User: The target is a mosquito protein containing an MD-2-related lipid-recognition domain, and the binder is a 64-residue minibinder.

Target: MAILKLSSVFSVLLLATSTVMGAGVATHPCSGGRPIPTEVRVEGCTVPPCDLVRGSDAIMDMDFTAPFAASNLRTEVVATALGVTAPFELPADRAAACNWLLNAQCPISANEDITYRLSMPVLLIYPRVSLTVEINLVDDAGQSLACFMLDARVVSGRVA

Starting binder: MTEEEIEKEVLEKGKKFAKLVIKFVEKALKEGDDEAKEDAKWLKKNFKTVIKEYMDFKYKSLLN

Folding the sequences together gives this model.
């Protein structure tokens, strides 16, 4: 009796203590027919526009099926706000996407199902605006393996 | 990358970023909401500091 109750409670606690990123968020396709991820999840976001908190990292997971093999992967981020488009340059260690594959290693194979985690620093100097963020995972030749656009808003962090 | 190549890259990126900040400030002061306008005024007032902080961030990013 007591052992079965502890086993049941232990099973429930294991399920309750599992850390899971939230459900997928709505995204938009990138231009040029670039490959669309299977799902994008953003920590702390259920429905876009997603908050990008100044002074912290925005954490995003992207599930995709590799459309072709790649020896190396790099993340390119571009932001558009009020009709102004600017590169969002990641630190080199965050842009080196091979180190951020949760279930795979480079070199990757065609048709491999991969989860990629982006940890994107949001600088305190960034203005509070609504923006569209394009996140594009490319190989050494600049060919896209997965790309999405996310509606976001830069919030809090800096005292004006 | 050599230190000279890093410094050249940081300067080039800093110049491009400065032009984008100017363009954004103009747009935000005309078309932005209250928060965007407030932050555009802050960017304008603190322009040199903002560019330095961006260039320092870029320099550190190239060392990694």
């Amino acid at each position: 009796m007591a052992i079965l109750k502890l086993s049941s409670v232990f099973s429930v606690l294991l399920l309750a203590t599992s850390t899971v990123m939230g459900a997928g968020v709505a995204t938009h396709p990138c231009s040029g027919g670039r490959p669309i991820p299977t799902e994008v999840r953003v920590e702390g976001c259920t429905v876009p526009p997603c908050d990008l908190v100044r002074g912290s990292d925005a954490i995003m997971d992207m599930d995709f099926t590799a459309p072709f093999a790649a020896s190396n992967l790099r993340t390119e981020v571009v932001a558009t706000a009020l009709g102004v488009t600017a590169p969002f340059e990641l630190p080199a260690d965050r842009a080196a996407a091979c180190n951020w594959l949760l279930n795979a290693q480079c070199p990757i194979s065609a048709n491999e199902d991969i989860t990629y985690r982006l940890s994107m620093p949001v600088l305190l100097i960034y203005p509070r605006v609504s923006l569209t963020v394009e996140i594009n995972l490319v190989d050494d030749a600049g060919q896209s393996l997965a790309c999405f656009m996310l509606d976001a808003r830069v919030v809090s962090g800096r005292v004006a | 990358m050599t230190e000279e190549e890093i410094e050249k890259e940081v300067l080039e990126k800093g110049k491009k970023f400065a032009k984008l900040v100017i363009k954004f400030v103009e747009k935000a002061l005309k078309e932005g909401d209250d928060e965007a306008k407030e932050d555009a005024k802050w960017l304008k007032k603190n322009f040199k500091t903002v560019i330095k902080e961006y260039m320092d961030f870029k320099y550190k990013s190239l060392l990694n």

What is the site like?

Model: The target offers a strand from Val84 to Pro87, flanked by Leu82, Glu89 and Pro91, and a largely hydrophobic loop from Leu123 to Val129. Its Arg54 and Arg128 add positive charge. The binder lays two helices across this surface. All structures and binding effects here are model predictions, and experiments might show something different.

User: Round 1 makes two binder edits, Gly32→Phe and Ser61→Ala. Gly32, in a loop, grazes target Leu82. Ser61, in helix 2, rests on Pro91 and hydrogen-bonds to Ala92, backbone to backbone. What happens?

Model: The variant is far less likely to bind, by the model, and has no reliable pose. The loop may need glycine's flexibility, but either edit could be responsible.

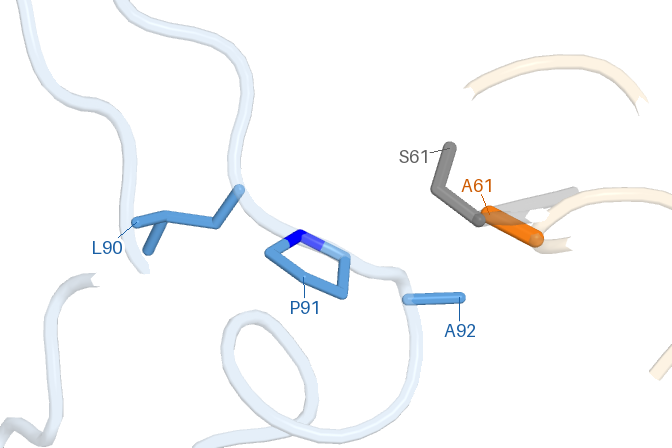
Ser61→Ala near target Leu90, Pro91 and Ala92, overlaid on the earlier pose, with the old side chain gray, the new one orange and target residues blue. Throughout, dashed lines are the polar contacts of just the one model drawn; some don't hold up in repeat predictions, and the text doesn't count them.

User: Round 2 pairs Glu35→Ser with Phe57→Tyr. In helix 2, Glu35 forms a salt bridge with target Arg128, and Phe57 lies against Pro91 and Leu123.

Model: This is inferior by the score. Tyr57 keeps those contacts and binder Lys27 reaches Leu82, but Ser35 touches Arg128 without a salt bridge. The lost charge is a plausible cause, though untested alone.

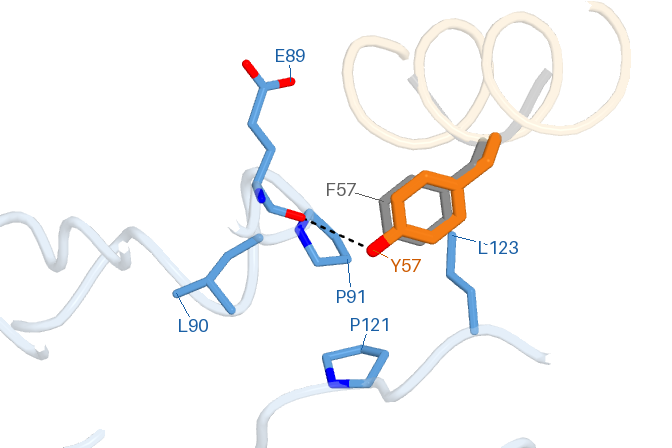
Phe57→Tyr beside target Glu89, Pro91 and Leu123.

User: Round 3 is Ser61→Glu, at the serine resting on target Pro91.

Model: By the model, binding becomes much less likely. Glu61 hydrogen-bonds to the Ala92 backbone but loses the packing on Pro91, so a long, charged side chain may fit poorly here.

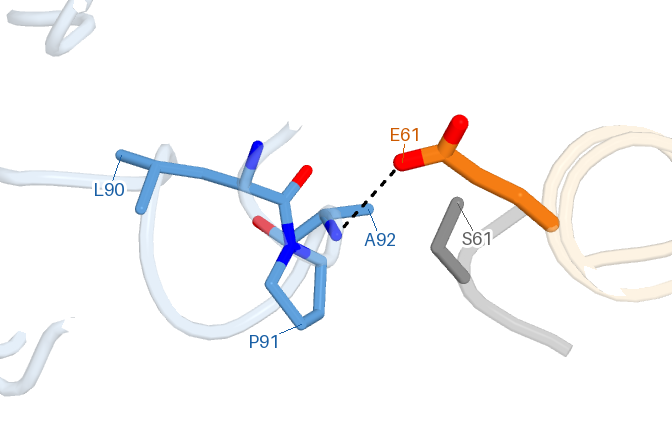
Ser61→Glu beside target Leu90, Pro91 and Ala92.

User: What about round 4, Leu43→Met, where helix 2 meets target Pro127?

Model: The score is essentially level, so the starting design remains the running best. Met43 still covers Pro127, although binder Val50 loses touch with Ile125. Either hydrophobic side chain seems to suit the proline ring.

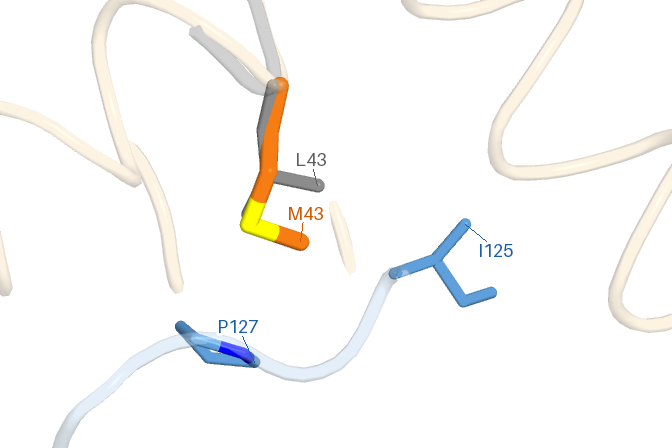
Leu43→Met near target Ile125 and Pro127.

User: Round 5 is Asp39→Tyr. This helix 2 aspartate forms salt bridges with target Arg54, Arg128 and Arg158, contacts Pro127 and hydrogen-bonds to the Arg128 backbone.

Model: The result is far inferior by the score, with no dependable pose. A bulky, neutral ring probably cannot replace a compact negative charge among arginines.

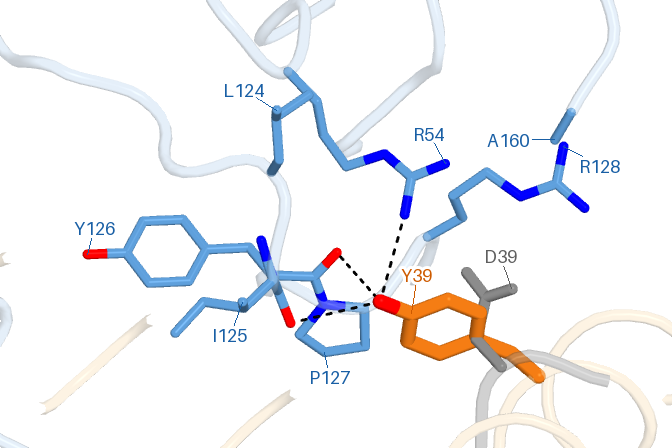
Asp39→Tyr near target Arg54, Pro127 and Arg128.

User: In round 6, Leu20→Ala shortens a helix 1 residue that sits on target Ala86.

Model: Binding is about as likely as before, by the model, and the edit is not kept. Ala20 only brushes the strand, while binder Phe17 gains contact with Tyr126. Leucine's bulk appears dispensable.

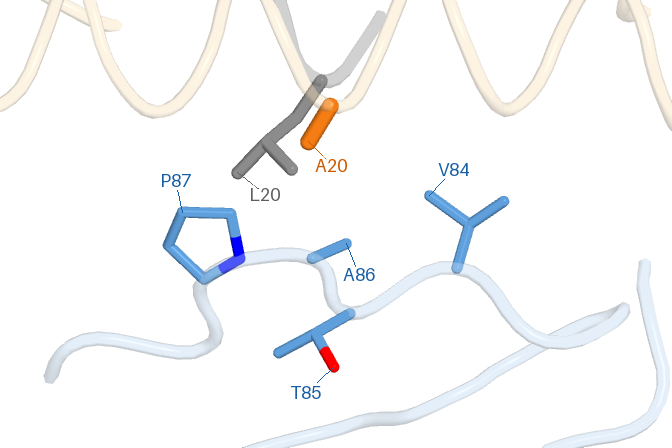
Leu20→Ala over the target strand from Val84 to Pro87.

User: Round 7 tries Met55→Glu in helix 2. Met55 has no lasting contact with the target.

Model: This one is superior by the score and becomes the running best. Glu55 makes no lasting contact either, so the contacts do not explain the gain.

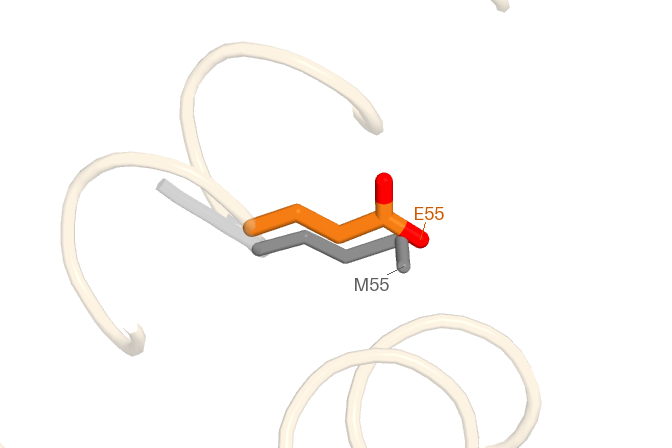
Met55→Glu, with no target residue close enough to draw.

User: Round 8 combines Leu20→Asn and Leu43→Met, at the leucines touching target Ala86 and Pro127 respectively.

Model: The pair is more likely to bind, by the model, and both edits join Glu55 in the running best. Asn20 still meets Ala86, and Met43 still meets Pro127. Met43 alone was neutral earlier, which hints at Asn20 or the combination, but the unchanged partners leave the reason open.

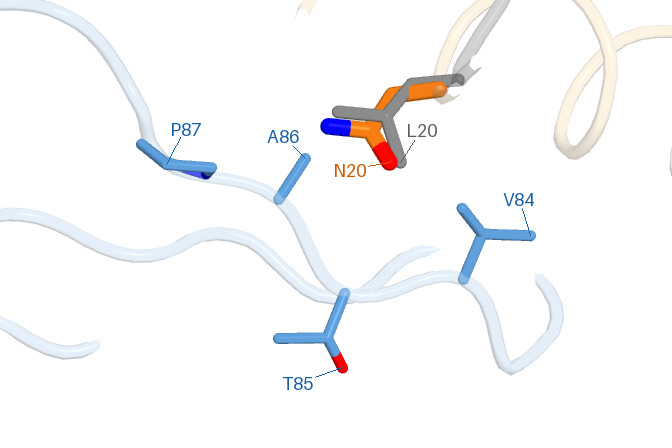
Leu20→Asn over the target strand from Val84 to Pro87.

User: Round 9 brings Asn20→Ile and Glu53→Tyr. Asn20 contacts target Ala86, and Glu53, in helix 2, leans on Ile125.

Model: The score hardly moves, and neither is adopted. Ile20 retains Ala86, while Tyr53 spreads across Leu123, Leu124 and Ile125. The added hydrophobic contact brings no net predicted benefit.

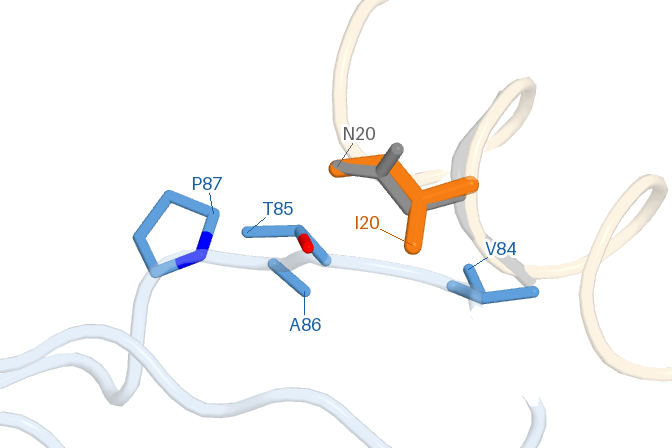
Asn20→Ile over the target strand from Val84 to Pro87.

User: Round 10 is Ala28→Gln with Glu53→Ile. Ala28, in helix 1, just skims target Leu82, and Glu53 touches Ile125.

Model: The model makes binding far less likely and settles on no trustworthy pose. Glutamine might crowd Leu82, or branched isoleucine might suit helix 2 poorly; the effects cannot be separated.

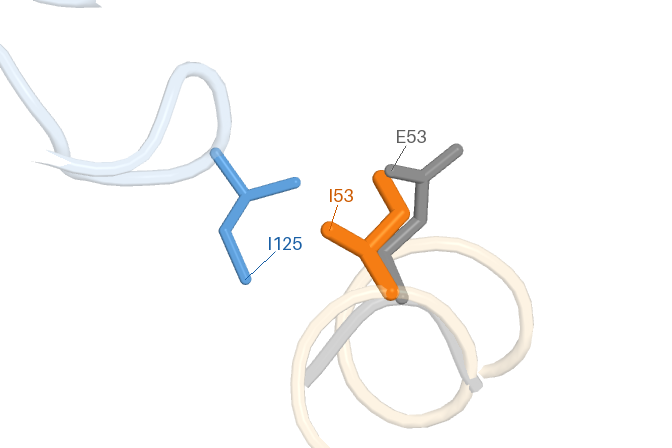
Glu53→Ile by target Ile125, overlaid on the earlier pose.

User: And round 11, Lys27→Trp? This helix 1 lysine lies along target Val84.

Model: It is greatly inferior by the score, and its placement is uncertain. A slender, flexible chain can drape over valine, whereas tryptophan's rigid rings may not fit.

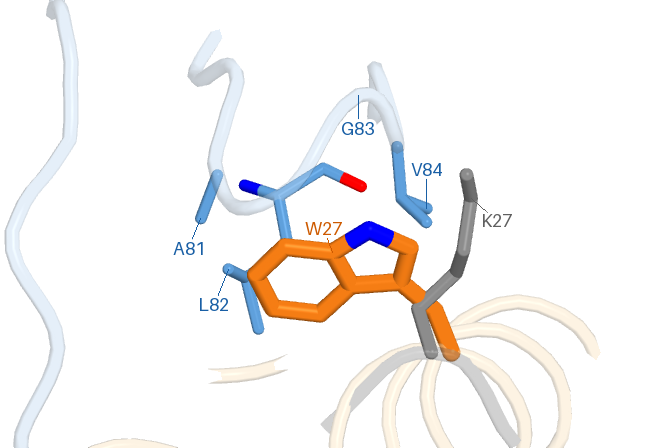
Lys27→Trp near target Leu82 and Val84, overlaid on the earlier pose.

User: Round 12, Lys16→Glu, reverses a helix 1 charge that has no steady partner on the target.

Model: By the model, binding is about equally likely, so Lys16 stays. Glu16 finds no partner either, which probably explains the indifference.

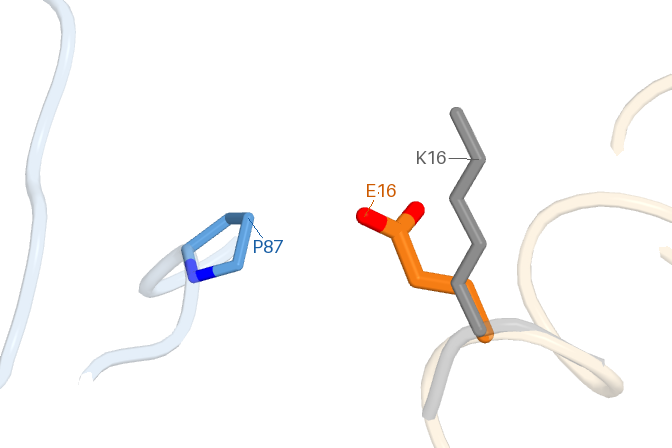
Lys16→Glu near target Pro87.

User: Round 13 makes Ala36→Val and Phe57→Pro in helix 2. Ala36 lightly touches target Arg128 and Val129, while Phe57 covers Pro91 and Leu123.

Model: The variant is far inferior by the score. Val36 packs against Val129, but Pro57 has no steady contact and the binder shifts. Despite new contacts elsewhere, Phe17 leaves target Ile125, Lys58 leaves Glu89 and Ser61 leaves Pro91. Proline disrupting the helix is a likely cause, though valine may contribute.

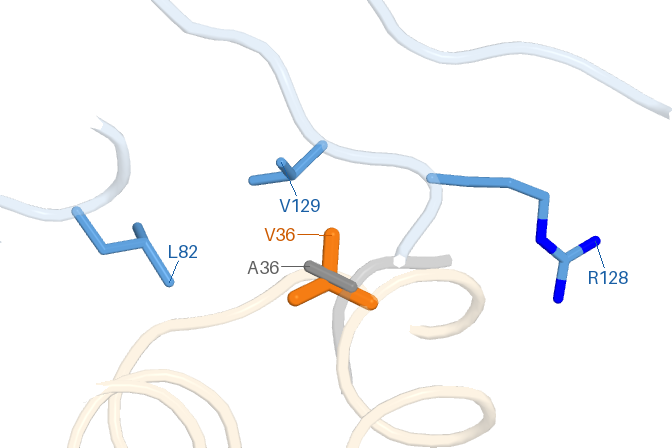
Ala36→Val near target Leu82, Arg128 and Val129.

User: In round 14, Glu53→Arg flips the charge of the residue leaning on target Ile125.

Model: It ties by the score and is not carried forward. Arg53 keeps that contact, and binder Phe57 reaches Glu89. The side chain's carbon stalk may matter more here than its charge.

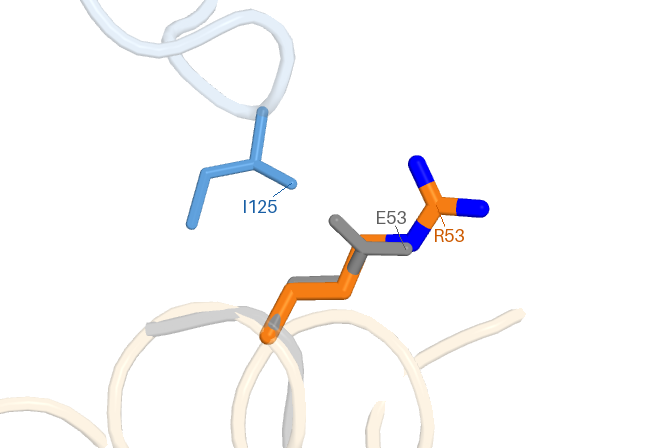
Glu53→Arg beside target Ile125.

User: Round 15 has Phe17→Leu and Ala28→Arg, both in helix 1. Phe17 presses on target Ile125, and Ala28 skims Leu82.

Model: Binding is much less likely, by the model, and no clear pose emerges. Leucine may cover Ile125 less well, or arginine may crowd Leu82. Enlarging Ala28 also accompanied a large drop in round 10, but neither round isolates it.

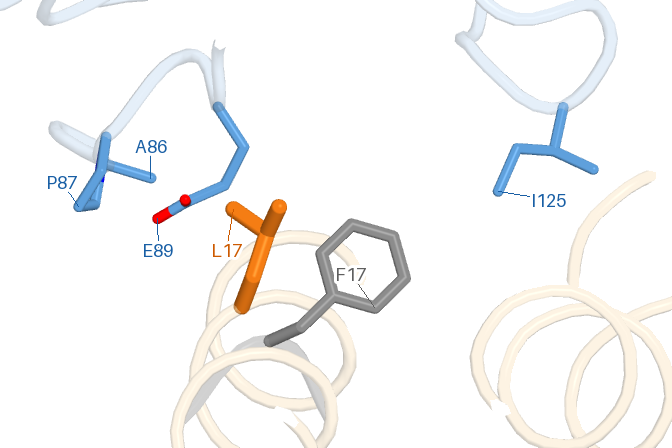
Phe17→Leu near target Ala86, Pro87, Glu89 and Ile125, overlaid on the earlier pose.

User: Round 16 is Lys58→Ile, at a helix 2 lysine that forms a salt bridge with target Glu89.

Model: The edit is superior by the score and enters the running best. Ile58 packs against Glu89, as do binder Lys13 and Phe57, while Tyr54 reaches Ile125. This broader packing may outweigh a salt bridge weakened by surrounding water.

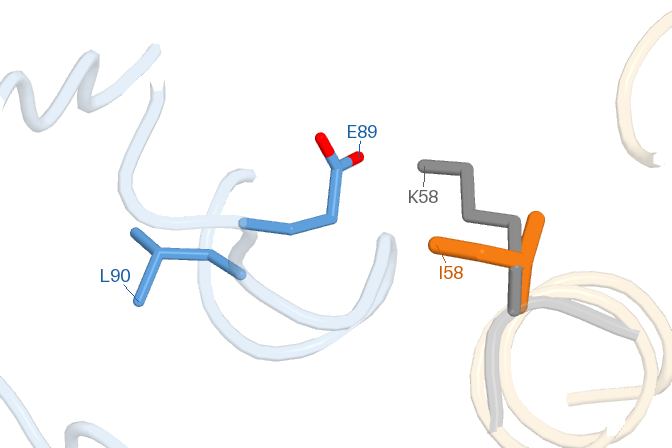
Lys58→Ile beside target Glu89 and Leu90.

User: Round 17 tries Phe57→Ile. The ring now spans target Glu89, Pro91 and Leu123.

Model: That is less likely to bind, by the model. Ile57 holds only Leu123, suggesting that hydrophobicity is not enough without the ring's reach.

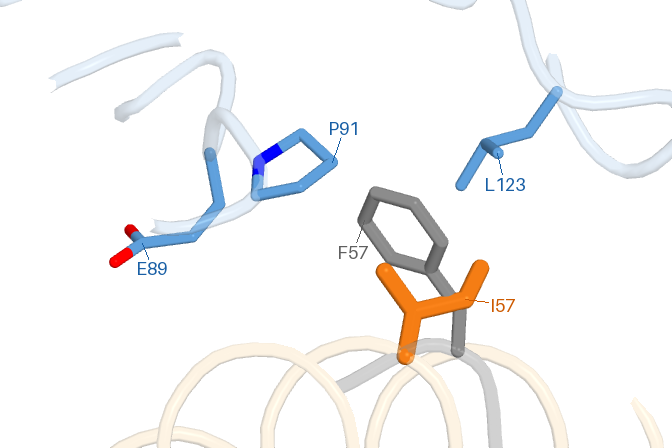
Phe57→Ile near target Glu89, Pro91 and Leu123.

User: Round 18 couples Lys27→Phe, at the contact with target Val84, with Phe57→Ile, at the ring spanning Glu89, Pro91 and Leu123.

Model: Together they are far inferior to the running best by the score. Phe27 touches Leu82 and Val84, Ile57 holds only Leu123, and binder Tyr54 loses Ile125. The drop exceeds that of Ile57 alone, so an aromatic at 27 again appears costly.

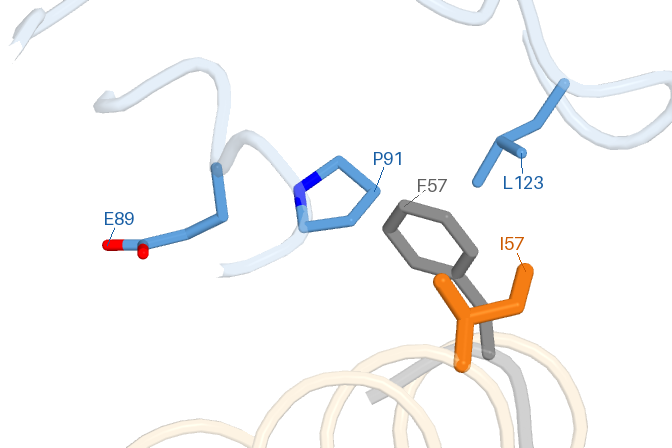
Phe57→Ile in the paired variant, near target Glu89, Pro91 and Leu123.

User: Round 19 is Phe24→Tyr and Phe57→Tyr. Phe24, in helix 1, nestles among target Leu82, Pro127 and Val129, and Phe57 spans Glu89, Pro91 and Leu123.

Model: By the model, the likelihood of binding barely changes, and the running best stands. Both rings keep their partners, while Tyr24 adds Ala81 and Tyr57 hydrogen-bonds to the Glu89 backbone. The hydroxyls seem tolerated, perhaps because the new interactions merely repay their loss of water.

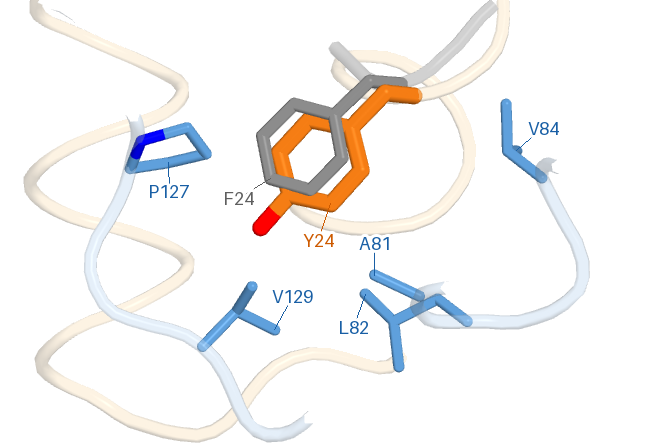
Phe24→Tyr among target Ala81, Leu82, Val84, Pro127 and Val129.

User: Which design is best overall?

Model: The round 16 design, carrying Leu20→Asn, Leu43→Met, Met55→Glu and Lys58→Ile. It is far superior to the start by the score, and its interface is confidently predicted, including a salt bridge from binder Lys13 to target Glu89.

Final binder: MTEEEIEKEVLEKGKKFAKNVIKFVEKALKEGDDEAKEDAKWMKKNFKTVIKEYEDFIYKSLLN

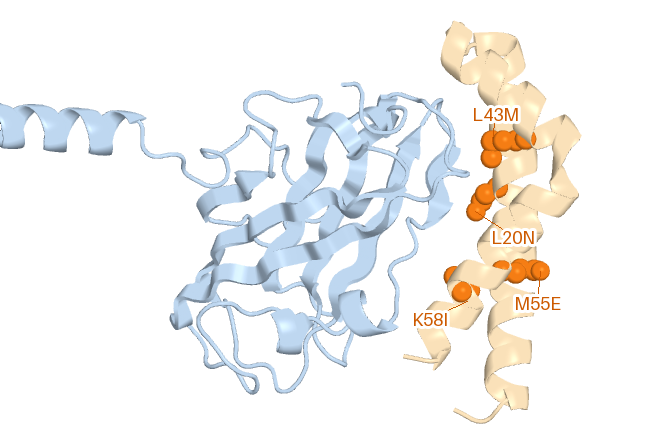
The final complex, with the target pale blue, the binder pale orange and side chains that differ from the start as orange spheres.

User: What does this target want from a binder?

Model: The predictions favor acidic residues facing the target's arginines: above all Asp39 against Arg54 and Arg128, with Glu35 and Glu38 also meeting Arg128. They favor aromatic rings on the hydrophobic patches, with Phe17 on Ile125, Phe24 among Leu82, Pro127 and Val129, and a ring at 57 reaching Pro91 and Leu123. Around these, the best design has methionine at 43 on Pro127, isoleucine at 58 against Glu89, a flexible lysine at 27 on Val84 and a small serine at 61 on Pro91. Binder positions 16 and 20 appear tolerant, and 53 accepts glutamate, arginine or tyrosine.

The predictions disfavor tyrosine at 39, aromatics at 27, glutamate at 61 and loss of the ring at 57. Enlarging Gly32 or Ala28 also looks risky, although that evidence comes only from paired edits.